Scientist: The target is general transcription and DNA repair factor IIH subunit TFB5, from Oomycota: MPIVNKGVLVKCDPATKQYLLHLNETAVQHRFVIEDLDETHLFVVPDPKVIAFIEKKMDEWNEKNTYQPPTG

The starting nanobody, numbered sequentially, is: QVQLVESGGGLVQPGGSLRLSCAASGSTSSIDEMGWYRQAPGEQRESVASMDRDRVTMYADSVKGRFTISRDNAKNTVALQMNSLKPEDTAVYYCHAAVIRSSYELEYWGQGTQVTVSS

Predicted complex (target, then binder):
């Protein structure tokens, strides 16, 4: 029974999605994208390590792109 | 990191009842909403019922008064009690869970369980 291939839907803004597509093409890790659905939706493998990786990268991406007041 | 397994589907006569169950495992504390979708052959998948962390529920108009969603947080289980079933309720029913963050959402889907309402 092929239940392990269902996948996880990732909904995010288009810039974050393009960043994930970049990681999928350039990282030395396993490819994780099953299907590119539309500008804001990506279907990825349901591997817990992949999901943790993607969440970490999206958090880092979001922090980098958040306005930060000048400090110096 | 969330896995969903449905059970409880089957064949039932019009007017009958079924209770679907969905067990969640993995990082279940991160789940913000659980619910049920259904899809009949040749149709788009549609939301049937959902419940968030505050136990606020939403139901499709077509099932209001007939279906009841419930959630057991201690067992990480969501159930759908389906009463007064109609042939139009025939579909594959999918358990759904959402992890909602400020900049993204993750949606997890179960394998699906067939519900057939037929005489």

Colleague: All structures and binding effects here come from computer prediction, not laboratory measurement.

Scientist: The first mutant combines Val99Thr, Ser103Gly and Glu107Tyr in CDR3. Val99 grazes target Glu55, Ser103 rests against target Asn62, and Glu107 packs on target Leu9, sharing a backbone hydrogen bond. What happens?

Colleague: The trio is predicted to improve binding and becomes the template, the design we build on. Tyr107 keeps both Leu9 contacts, Thr99 has no steady partner, and Gly103 only skims the target. The binder's Ser102 gains a hydrogen bond to target Asn62, while its Tyr104 switches hydrogen-bond partners from target Glu55 to Asp59. No single mutation can take the credit.

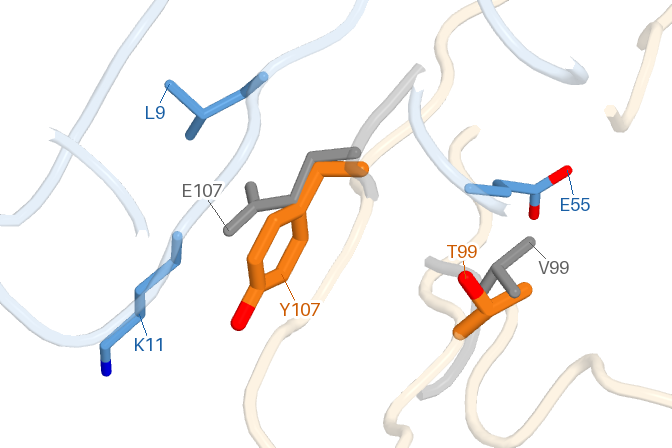
Glu107Tyr and Val99Thr with target Leu9, Lys11 and Glu55; old side chains are gray, new ones orange and target residues blue. The close-ups each come from a single predicted structure, whose polar contacts are dashed; some don't hold up in repeat predictions, and the text doesn't count them.

Scientist: What about Tyr104Ser, Glu105Tyr and Leu106Thr? Tyr104 contacts target Met58 and Asp59, Glu105 pairs backbones with target Lys11, and Leu106 nestles against target Val8, Val10 and Glu55.

Colleague: Computed binding goes down sharply, with no reliable docked structure. Shrinking both Tyr104 and Leu106 may remove too much nonpolar surface.

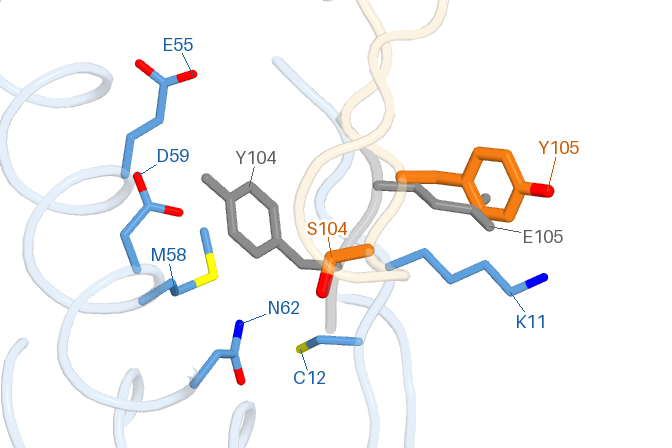
Tyr104Ser and Glu105Tyr overlaid on the template's pose, with target Lys11, Met58 and Asp59.

Scientist: And Ser102Gly, Glu105Tyr and Leu106Asp? Ser102's backbone bonds to target Asn62, Glu105 lies along target Lys11, and Leu106 meets the target's two valines.

Colleague: This scores far below the template, and its placement is uncertain. Aspartate beside valines and a glutamate is a plausible problem, though the mutations aren't separated.

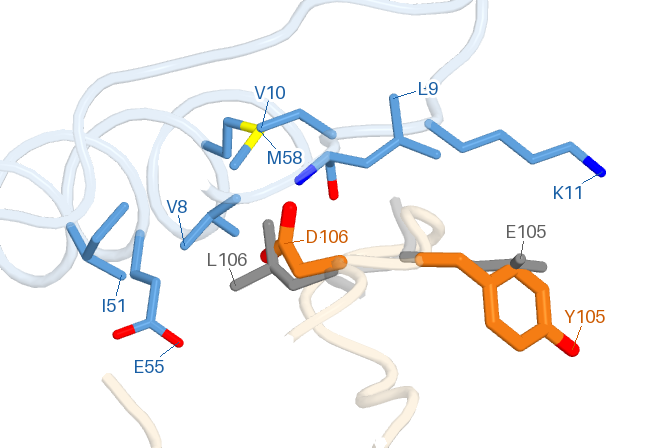
Glu105Tyr and Leu106Asp overlaid on the template's pose, with target Val8, Val10, Lys11 and Glu55.

Scientist: Suppose we make Tyr107Glu alone, reverting the residue that lies against target Leu9?

Colleague: It is a much poorer predicted binder. The backbone bond and packing both persist, so the contacts don't explain it. Tyrosine does matter here, perhaps because its ring covers the target's strand better.

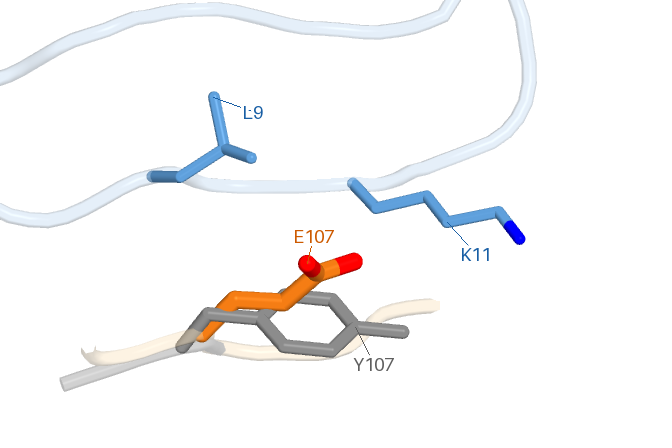
Tyr107Glu with target Leu9 and Lys11.

Scientist: Asp32Asn is in CDR1, where Asp32 has no lasting target contact. Does it matter?

Colleague: It is predicted to strengthen binding and joins the template. Asn32 has no steady contact either, so any benefit of removing the charge is presumably indirect.

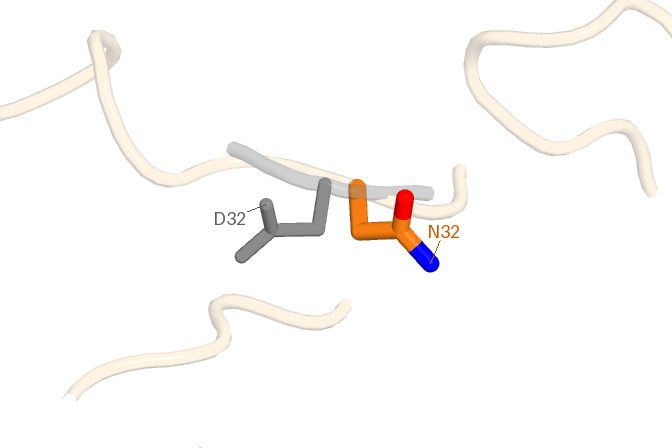
Asp32Asn, with no target residue near enough to draw.

Scientist: How about Ala98Val and Ser102Pro in CDR3? Ala98 has no steady target partner, and Ser102 makes that backbone bond to target Asn62.

Colleague: Computed binding goes up, and both enter the template. Pro102 keeps the bond, and Val98 still lacks a partner. The binder's Trp109 gains packing on target Val4, while its Arg101 loses a salt bridge to target Glu55. Proline may stiffen the loop usefully, but valine could also contribute.

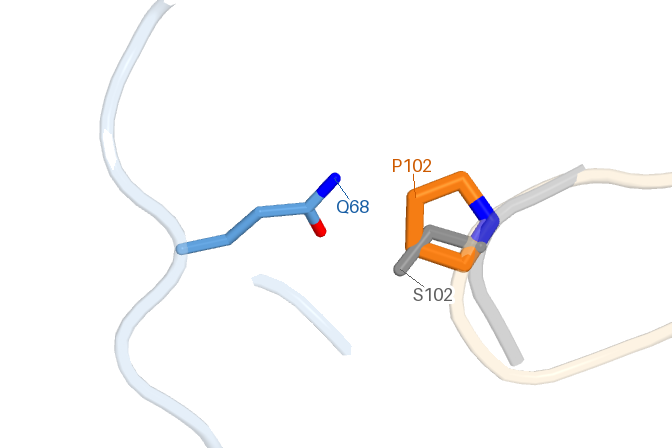
Ser102Pro with target Gln68.

Scientist: Take Pro102Ser, Gly103Gln and Tyr104Lys. Pro102 bonds to target Asn62, Gly103 brushes the target, and Tyr104 lies across target Glu55, Met58 and Asp59.

Colleague: Together they are predicted to impair binding severely, leaving no trustworthy arrangement. Losing the ring while altering the loop's flexibility may be too disruptive.

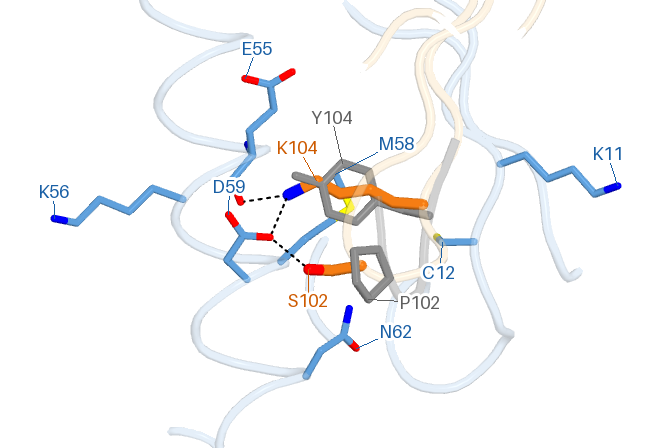
Tyr104Lys and Pro102Ser with target Glu55, Met58, Asp59 and Asn62.

Scientist: What of Arg101Leu, Pro102Glu and Leu106Phe? Arg101 forms a salt bridge with target Asp59, Pro102 bonds to target Asn62, and Leu106 sits against target Val8, Val10 and Glu55.

Colleague: The mutant scores well below the template and cannot be placed with confidence. Removing a positive charge and adding a negative one probably suits the acidic helix badly, and phenylalanine may crowd its site.

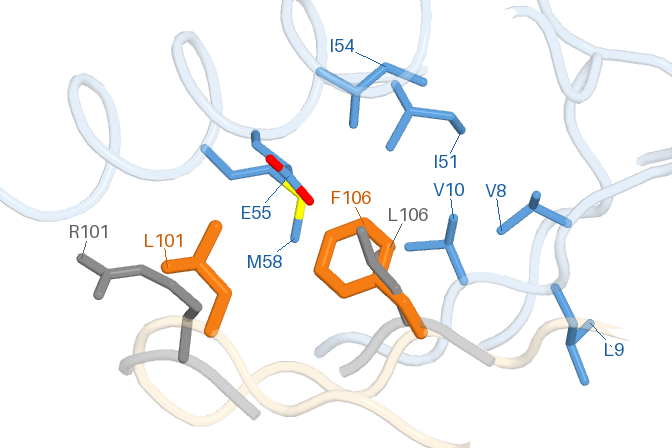
Leu106Phe and Arg101Leu with target Val8, Val10, Ile51 and Glu55.

Scientist: Then Tyr104Arg alone? The tyrosine packs along the target's helix and hydrogen-bonds to its Asp59.

Colleague: That is predicted to weaken binding. Arg104 makes salt bridges with target Glu55 and Asp59 and still touches Met58. However, the binder's Arg101 loses its own bridge to Asp59, and its Tyr107 and Gln111 lose contacts too. The arginines may compete, and charge seems no substitute for the ring.

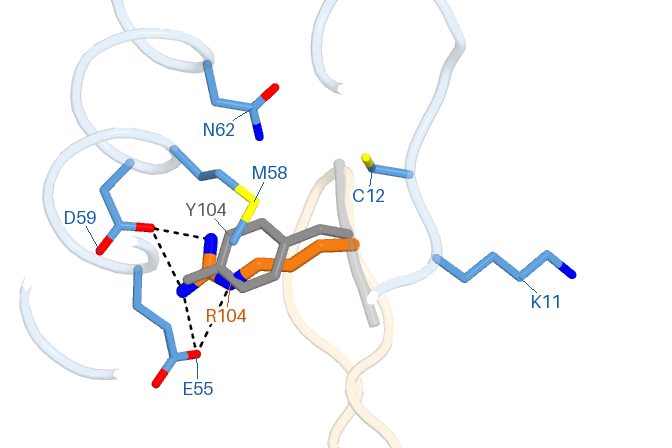
Tyr104Arg with target Glu55, Met58 and Asp59.

Scientist: Consider Pro102Gln, Tyr104Asn and Tyr107Arg. Pro102 bonds to target Asn62, Tyr104 covers the helix, and Tyr107 now packs on both target Leu9 and Lys11.

Colleague: Computed binding goes down steeply. Gln102 touches Asn62 without the bond, Asn104 retains only target Met58, and Arg107 keeps just its backbone bond. Lost aromatic packing is a likely contributor.

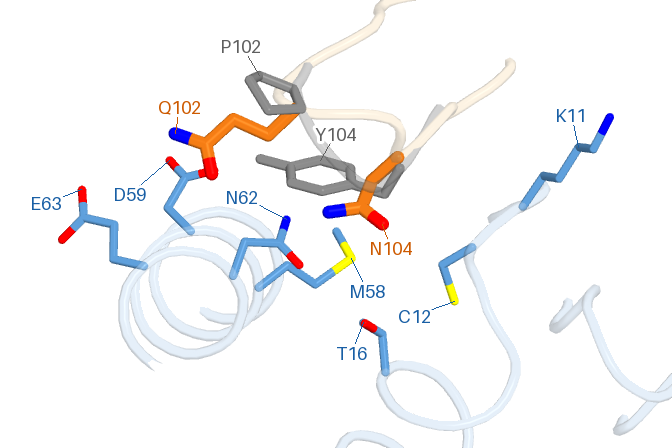
Tyr104Asn and Pro102Gln with target Met58, Asp59 and Asn62.

Scientist: What does Gly103Leu do? Gly103 only skims target Lys11, Cys12, Asp13 and Asn62.

Colleague: It makes a poorer predicted binder. Leu103 packs against Asn62, but the binder's Pro102 loses its bond to that residue. A bulky side chain may shift the loop.

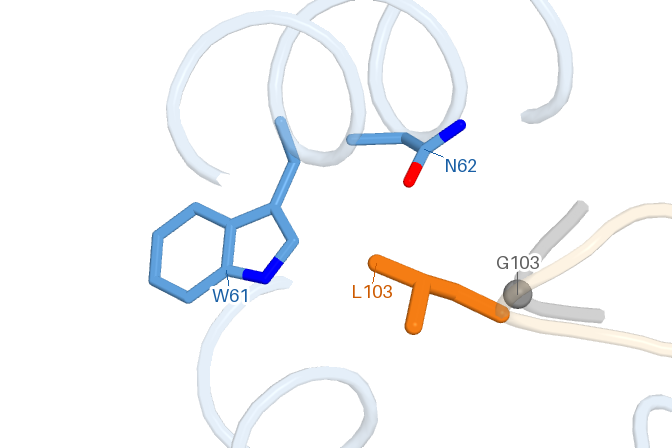
Gly103Leu with target Trp61 and Asn62.

Scientist: And Gly103Leu with Leu106Phe, replacing that lightly touching glycine and the leucine beside target Val8 and Val10?

Colleague: The pair scores far below the template. Leu103 reaches target Trp61 and Phe106 reaches target Ile51, yet the binder's Arg45, Pro102 and Tyr104 all lose contacts. The drop exceeds that of Gly103Leu alone, suggesting phenylalanine fits poorly despite touching more.

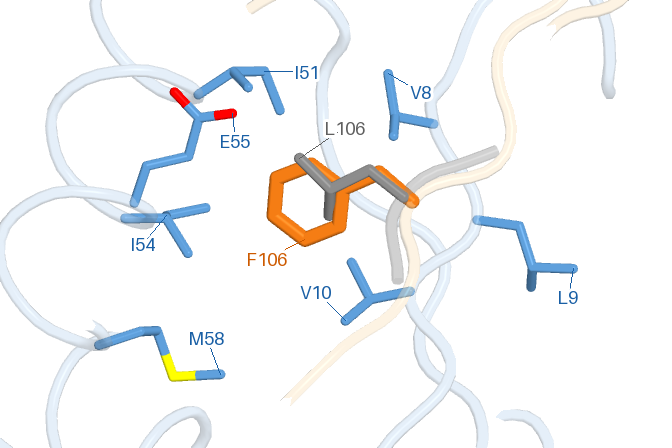
Leu106Phe with target Val8, Val10, Ile51 and Glu55.

Scientist: How do Pro102Tyr and Glu105Trp fare? The old residues make backbone bonds to target Asn62 and Lys11 respectively, and Glu105 also packs on Lys11.

Colleague: They are predicted to impair binding. Those contacts all survive, and Tyr102 adds packing on Asn62, so the contacts offer no explanation.

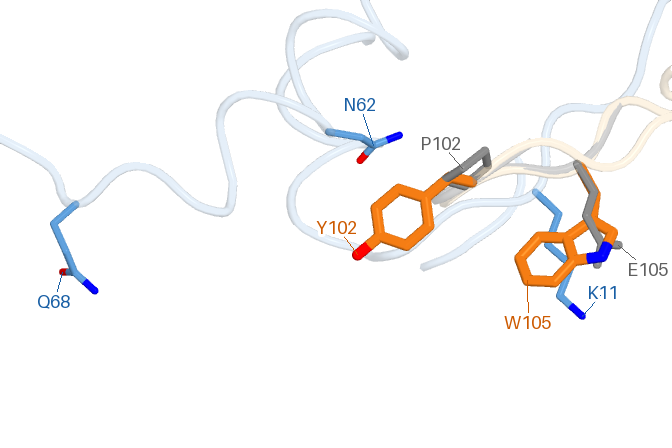
Glu105Trp and Pro102Tyr with target Lys11, Asn62 and Gln68.

Scientist: What about Glu105Trp by itself, at that position along target Lys11?

Colleague: Computed binding is essentially unchanged, and the template keeps glutamate. Trp105 preserves the bond and packing, so a negative charge seems unnecessary. This points to Pro102Tyr in the previous loss, possibly through reduced loop rigidity.

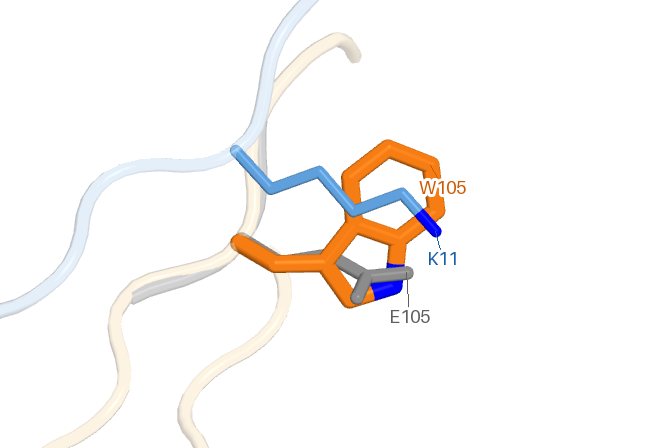
Glu105Trp with target Lys11.

Scientist: Suppose we combine Asn32Asp, Asp54Asn and Glu105Ser? Asn32 in CDR1 and Asp54 in CDR2 lack steady target contacts, while Glu105 bonds to and packs on target Lys11.

Colleague: This scores below the template. Ser105 keeps the bond but not the packing, and the binder's Arg45 leaves target Val4. Serine may be too short, but undoing Asp32Asn could also account for it.

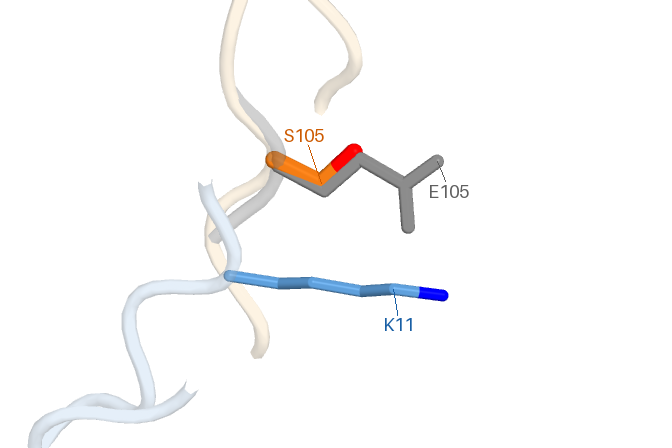
Glu105Ser with target Lys11.

Scientist: And Arg101Pro, Leu106Ile and Tyr108Phe? Arg101 pairs with target Asp59, Leu106 contacts both target valines, and Tyr108 leans on target Val8.

Colleague: They are predicted to weaken binding greatly, and no dependable pose emerges. Proline cannot form the salt bridge and may distort the loop, so the two conservative swaps can't be judged separately.

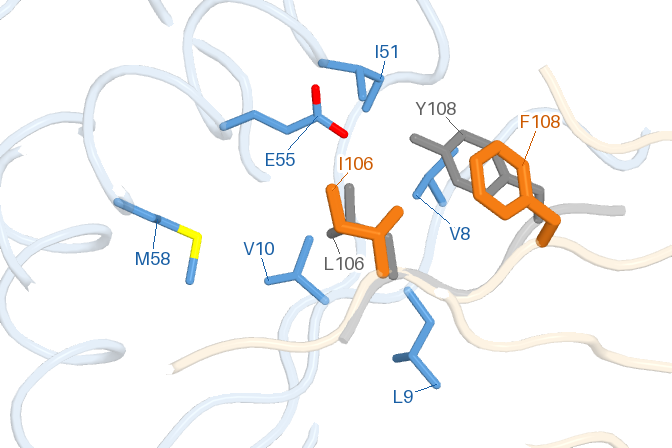
Leu106Ile and Tyr108Phe with target Val8, Val10 and Glu55.

Scientist: What happens with Glu105Asp and Tyr107Leu? Both old residues pack on target Lys11, Tyr107 also covers target Leu9, and each makes a backbone bond.

Colleague: The result is a far poorer predicted binder. The bonds remain and Leu107 still touches Leu9, but neither new residue packs on Lys11. Framework contacts with target Val4 and Asn5 also vanish. Backbone pairing apparently needs side-chain support.

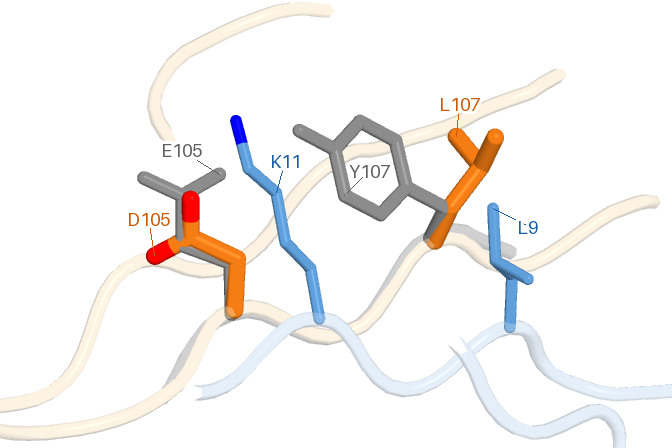
Tyr107Leu and Glu105Asp with target Leu9 and Lys11.

Scientist: And Leu106Ser alone, where leucine packs against target Val8, Val10 and Glu55?

Colleague: Computed binding goes down a long way. Ser106 merely grazes the strand, and the binder's Glu105 and Tyr107 stop packing on target Lys11. New contacts from its Tyr104 and Tyr108 don't compensate. Leucine probably anchors this whole stretch.

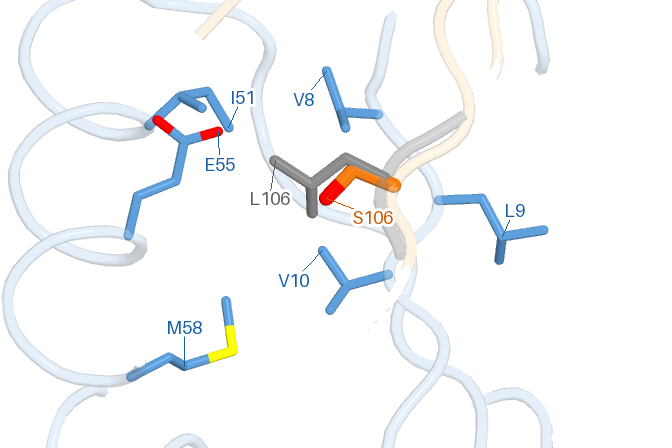
Leu106Ser with target Val8, Leu9, Val10 and Glu55.

Scientist: Which design is best overall?

Colleague: The template carrying Asp32Asn, Ala98Val, Val99Thr, Ser102Pro, Ser103Gly and Glu107Tyr. It scores far above the start, with a confidently predicted interface: QVQLVESGGGLVQPGGSLRLSCAASGSTSSINEMGWYRQAPGEQRESVASMDRDRVTMYADSVKGRFTISRDNAKNTVALQMNSLKPEDTAVYYCHAVTIRPGYELYYWGQGTQVTVSS

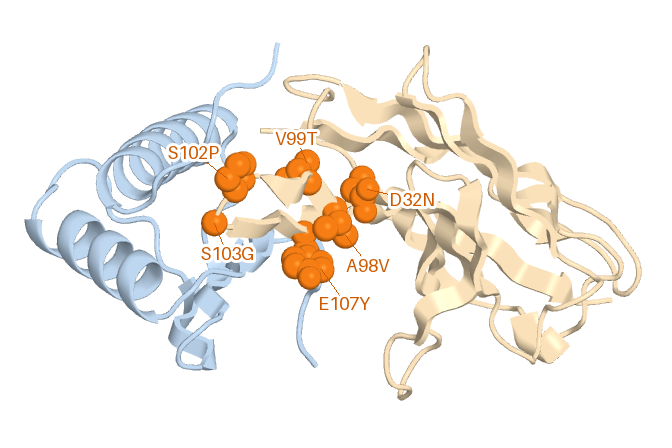
The final complex, with the target pale blue, the binder pale orange and mutated side chains as orange spheres.

Scientist: So what does this target want from a binder?

Colleague: The predictions favor a CDR3 that pairs with the target's strand and covers the neighboring helix. Binder positions 105 and 107 make backbone bonds to target Lys11 and Leu9. Tyrosine is preferred at 107, while 105 accepts glutamate or tryptophan, both long enough to pack on Lys11. Between them, leucine at 106 suits target Val8 and Val10 better than small, polar serine or, apparently, bulky phenylalanine.

Against the helix, they favor tyrosine at binder position 104, covering target Met58 and hydrogen-bonding to Asp59, with the binder's Arg101 supplying the salt bridge. Proline at 102 and glycine at 103 appear to suit the loop, and asparagine is preferred to aspartate at 32. Avoid replacing either Tyr104 or Tyr107 with a charged residue, or putting bulk at 103. Extra contacts can accompany weaker predicted binding when existing ones are displaced.